# Reading the Interface Between a Minibinder and a DUF2493 Protein

The surface covered by this binder, on a DUF2493 domain-containing protein, is built from helices and loops that mix charged, aromatic and small residues. The binder is a 64-residue miniprotein with three helices.

Target sequence: MSPRVLVCGGRKFNDRKLVYAALDKLYNSNYIGRMTIIEGGALGADRLAQDWANQAHIDVDLITCEAEWEKYGDSAGYRRNKDMADLKPDICLAFKGGRGTQNMIDICRERSIKVHTINWKYR

Starting binder: QSAENASPESIRKLAEDLVKKLKKEGKTDEEILKEADEIFGDYGDFSDEQLELMRSFIKEAFKQ

Every structure here is computed, and every outcome comes from comparing predicted interfaces, with nothing measured. Each variant makes one change to the template, meaning the best design so far.

## 1. Phe46 to Leu

What happens when binder Phe46, in the loop between helices 2 and 3, becomes Leu?

Prediction: The variant is far less likely to bind, by the model. Phe46 rests against target Trp69, and with Leu the binder can no longer be placed reliably. A flat aromatic ring probably fits the tryptophan in a way that a smaller, branched side chain cannot. Phe46 stays.

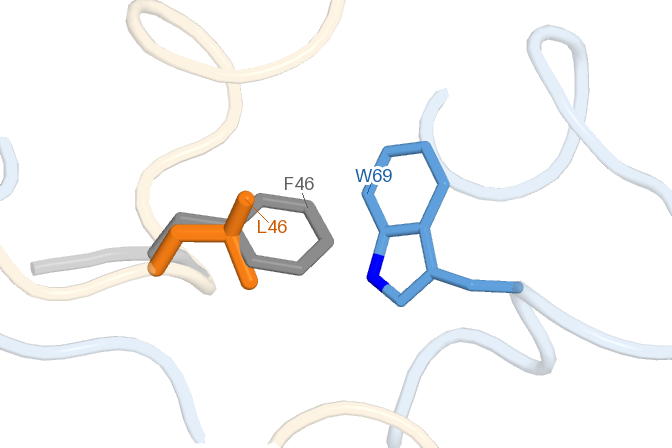
Phe46 to Leu beside target Trp69, with the old side chain gray, the new one orange and the target residue blue. Dashes in these pictures mark polar contacts in a single prediction; the text follows the consensus of the predictions, so the two can differ.

## 2. Ala6 to Leu

How does the design respond when Ala6, in the binder's opening loop, becomes Leu?

Prediction: The model finds binding more likely. Ala6 has no consistent partner, whereas Leu reaches target Glu70. Glutamate has a nonpolar stem below its charged tip, which may give the longer side chain something to lean on. This variant becomes the template.

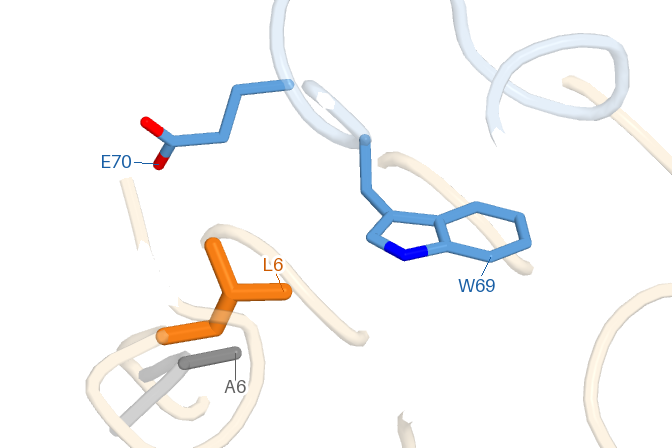
Ala6 to Leu, with target Trp69 and Glu70.

## 3. Ser2 to Val

What follows from changing Ser2, near the binder's N-terminus, to Val?

Prediction: Binding is less likely in the model. The backbone of Ser2 makes a hydrogen bond to target Glu66, while Val only sits against that residue. Valine branches close to the backbone and may discourage the shape this bond needs. The template keeps Ser2.

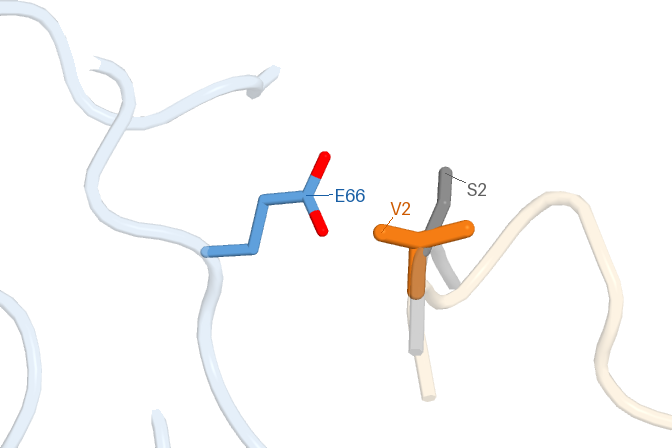
Ser2 to Val, with target Glu66.

## 4. Glu38 to Gln

What is the effect of changing Glu38, in binder helix 2, to neutral Gln?

Prediction: The modelled likelihood of binding is about the same. Glu38 lies against target Arg99 and forms a salt bridge with it. Gln keeps the packing and offers a hydrogen bond, which apparently serves as well. The change is not carried forward.

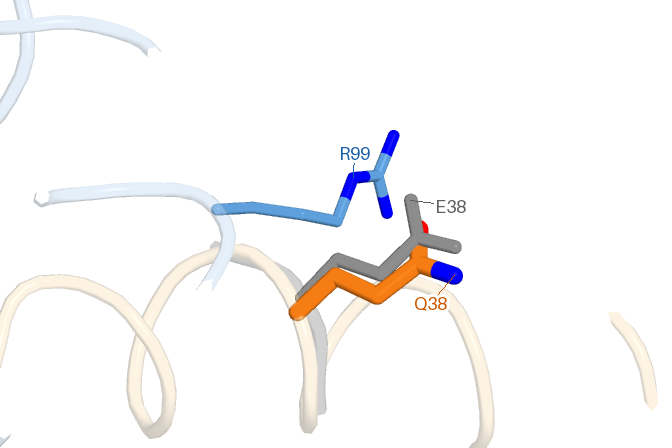
Glu38 to Gln, with target Arg99.

## 5. Asp42 to Tyr

Further along helix 2, what happens when Asp42 becomes Tyr?

Prediction: By the model, binding becomes far less likely. Asp42 nestles against target Arg99, and its backbone hydrogen-bonds to that of target Gly100. The variant has no dependable bound arrangement, perhaps because such closely approaching backbones leave no room for a large ring. Asp42 remains.

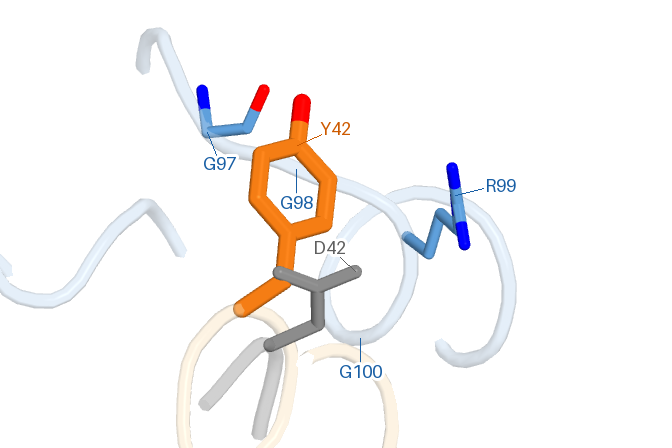
Asp42 to Tyr, with the variant laid onto the earlier design's pose beside target Gly97, Gly98, Arg99 and Gly100.

## 6. Ser10 to Val

How does changing Ser10 to Val, in binder helix 1, play out?

Prediction: The model considers this variant about as likely to bind as the template. Val still touches target Glu70 but lacks serine's hydrogen bond to it, and binder Leu6 loses its contact with the same residue. The contacts do not explain why these losses cost so little. Ser10 is retained.

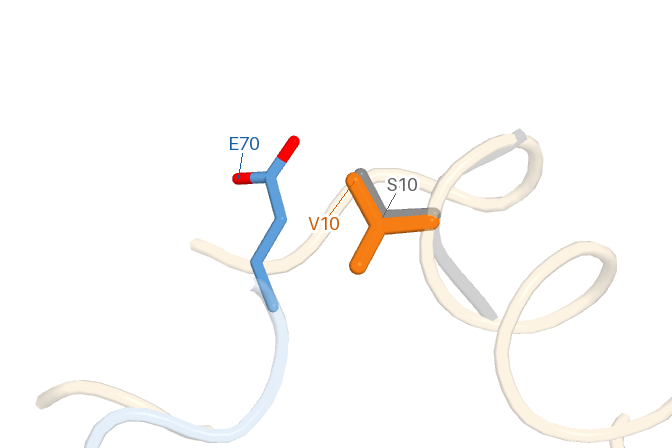
Ser10 to Val, with target Glu70.

## 7. Ser2 to Ile

Back in the opening loop, what if Ser2 becomes Ile?

Prediction: This variant is far less likely to bind, according to the model. The backbone hydrogen bond to target Glu66 disappears, and Ile finds no lasting contact in exchange. Both Ile and Val are hydrophobic and branch near the backbone, suggesting that such side chains suit this position poorly. Ser2 stays.

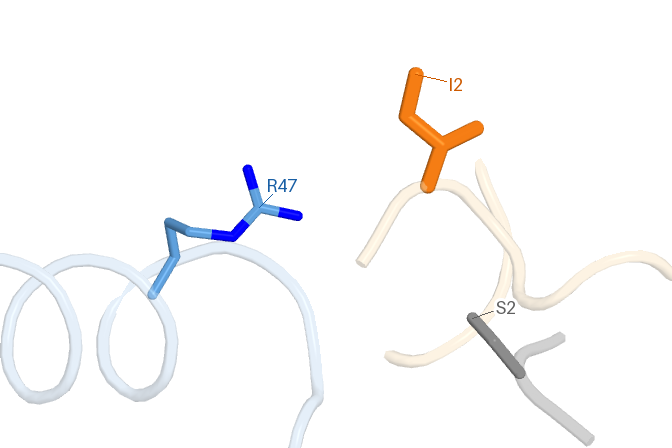
Ser2 to Ile, with the old binder laid onto the new pose and target Arg47 drawn.

## 8. Glu4 to Asn

What does changing Glu4 to Asn do in the same loop?

Prediction: The computed chance of binding hardly moves. Glu4 forms a salt bridge with target Arg47, while the shorter, neutral Asn only brushes target Leu43. Salt bridges exposed to water often contribute little, which may be the case here. The template is unchanged.

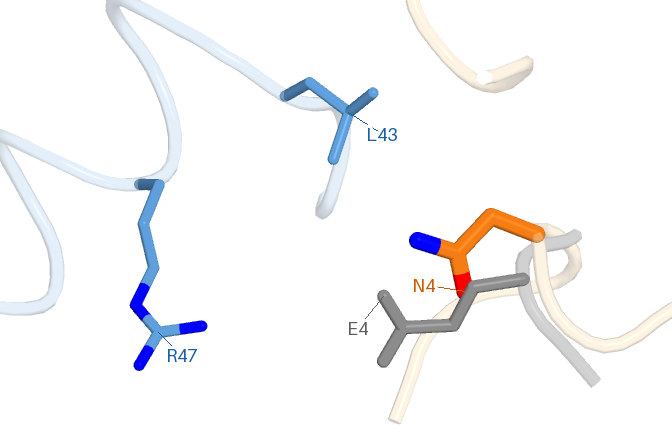
Glu4 to Asn, with target Leu43 and Arg47.

## 9. Ala3 to Gly

What happens when the neighboring Ala3 becomes Gly?

Prediction: The model rates binding as less likely. Either residue only grazes target Trp69, and the variant even adds packing of binder Glu4 against target Leu43 and binder Leu6 against Trp69. These contacts do not account for the decline, though glycine may make the loop costlier to hold still. Ala3 is kept.

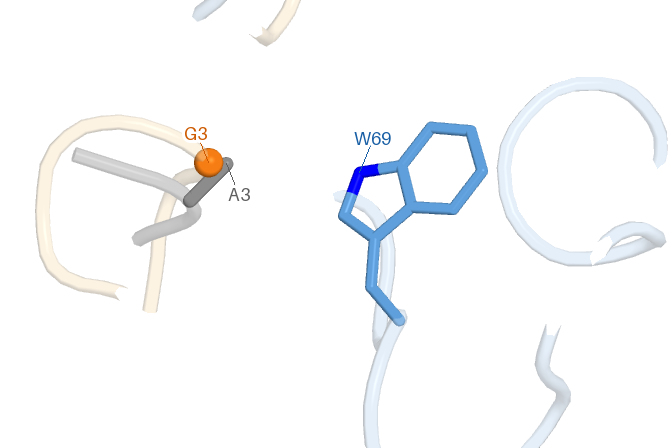
Ala3 to Gly, with target Trp69.

## 10. Asp45 to Val

How does the binder fare when Asp45, in the loop after helix 2, becomes Val?

Prediction: It is far less likely to bind, by the model. Asp45 lies against target Trp69, hydrogen-bonds to it and forms a salt bridge with target Arg80. Valine's side chain can make neither polar interaction, a likely reason why no convincing complex emerges. Asp45 stays.

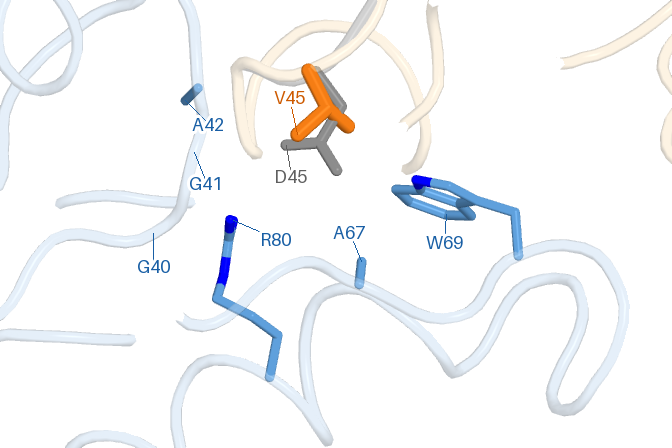
Asp45 to Val, with target residues including Ala42, Trp69 and Arg80.

## 11. Glu4 to Ser

Returning to the opening loop, what if Glu4 becomes Ser?

Prediction: Binding is about equally likely in the model. The salt bridge to target Arg47 goes, and Ser has no regular partner. Together with the Asn variant, this suggests that the bridge is dispensable. The template keeps Glu4.

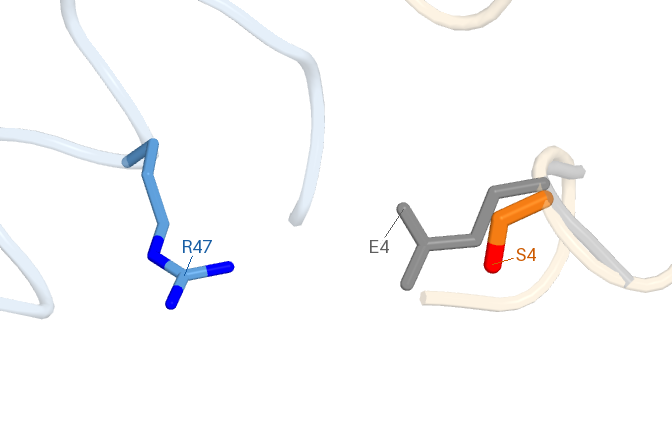
Glu4 to Ser, with target Arg47.

## 12. Asp45 to Gly

What results from changing loop residue Asp45 to Gly, which has no side chain?

Prediction: The model makes this variant less likely to bind. The bonds to target Trp69 and Arg80 give way to faint contacts with target Arg11, Ala42 and Leu43. Nearby, binder Gly41 loses its backbone hydrogen bond to Arg11, and binder Asp42 loses its hold on target Arg99 and Gly100.

In exchange, binder Leu6 meets Trp69, binder Tyr43 meets Arg99, and the backbone of binder Phe46 bonds to Arg11. Glycine may let the loop resettle where valine cannot, softening the loss of aspartate. The change is dropped.

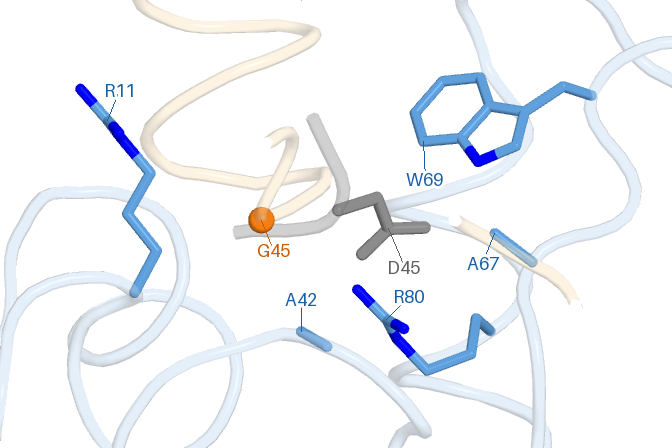
Asp45 to Gly, with target Arg11, Ala42, Ala67, Trp69 and Arg80.

## 13. Leu51 to Ala

In binder helix 3, what is the effect of changing Leu51 to Ala?

Prediction: The modelled likelihood of binding falls. Leu51 only skims target Arg11, and Ala makes no stable contact. Binder Tyr43 also parts from target Asn103, while the backbone of binder Phe46 gains a hydrogen bond to Arg11. Leu51 may therefore act indirectly, by supporting the nearby loop, and it stays.

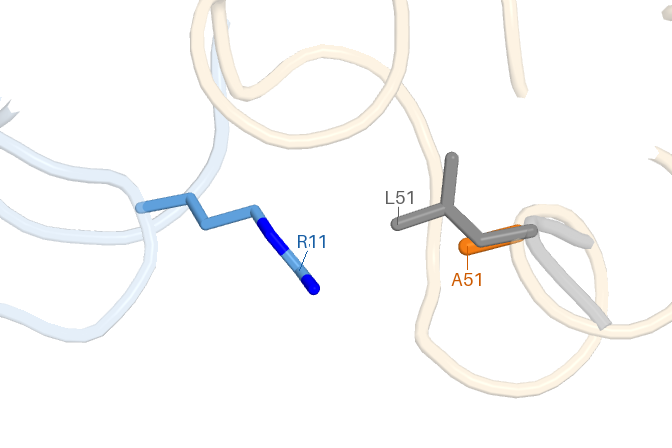
Leu51 to Ala, with target Arg11.

## 14. Gln1 to Arg

What happens when Gln1, at the tip of the opening loop, becomes Arg?

Prediction: The model sees essentially no difference in how likely binding is. In the template, Gln1 lightly touches target Glu66 and Ala67, and Arg just reaches Glu66. The chain end may be too mobile for the opposite charges to pair. Gln1 remains.

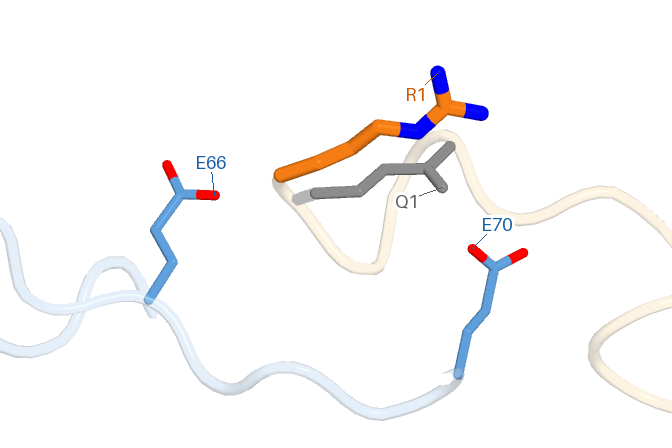
Gln1 to Arg, with target Glu66 and Glu70.

## 15. Leu18 to His

How does changing Leu18 to His, in binder helix 1, affect the design?

Prediction: The variant is more likely to bind, by the model. Leu18 presses against target Asp74, and His keeps that contact while adding a hydrogen bond. A polar partner for the carboxylate appears to outweigh the lost contact between binder Leu14 and target Gly73. His18 joins Leu6 in the template.

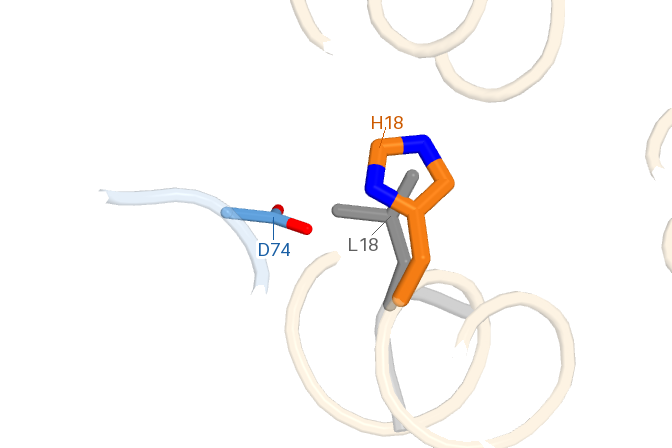
Leu18 to His, with target Asp74.

## 16. Phe40 to Ile

What follows when Phe40, in binder helix 2, becomes Ile?

Prediction: Binding becomes more likely in the model. In the template Phe40 contacts target Trp69, whereas Ile meets both Trp69 and target Asp74. Binder Leu14 regains target Gly73, although binder Glu4 loses its bridge to target Arg47 and binder Gly41 its backbone bond to target Arg11. The smaller side chain may let the helices sit more snugly on the target. Ile40 is carried forward.

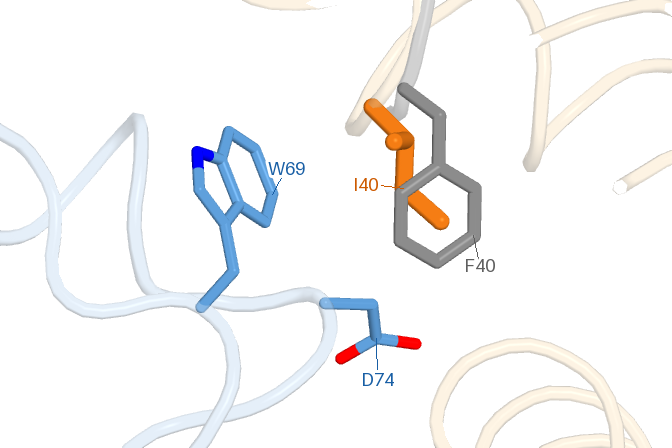
Phe40 to Ile, with target Trp69 and Asp74.

## What this target wants from a binder

The best design combines Ala6 to Leu, Leu18 to His and Phe40 to Ile. By the model, it is far more likely to bind than the starting design, and its interface is predicted with confidence.

Final binder: QSAENLSPESIRKLAEDHVKKLKKEGKTDEEILKEADEIIGDYGDFSDEQLELMRSFIKEAFKQ

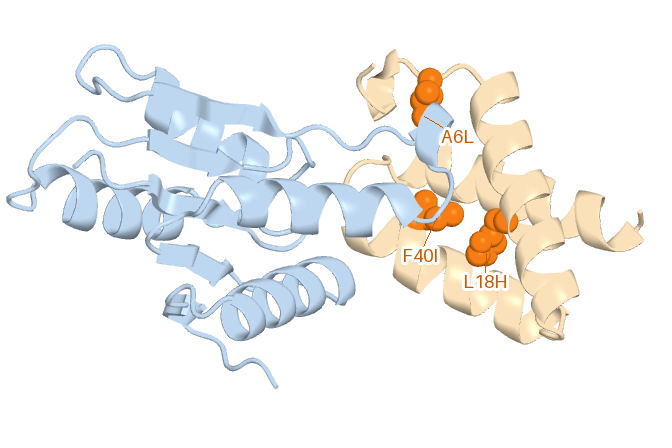
The whole final complex, with the target pale blue, the binder pale orange and the side chains that differ from the start as orange spheres.

The predictions favor preserving the binder's stretch from Asp42 to Phe46: a compact residue at 42 beside target Arg99 and Gly100, a carboxylate at 45 for target Trp69 and Arg80, and an aromatic ring at 46 against Trp69. Binder Tyr43 makes broad contact here too, while binder Lys21 pairs with target Asp74 and binder Asp48 with target Arg11 and Lys12, though no variant tests these three positions.

Around that center, the predictions favor Leu at binder position 6 to reach target Glu70, a hydrogen-bonding His at 18 for Asp74, and the aliphatic Ile at 40 against Trp69 and Asp74. Binder positions 1, 4, 10 and 38 tolerate the changes tried. The changes to avoid, by the model, are Val or Ile at 2, Gly at 3, a bulky ring at 42, loss of the acid at 45 or the ring at 46, and trimming Leu51 to Ala.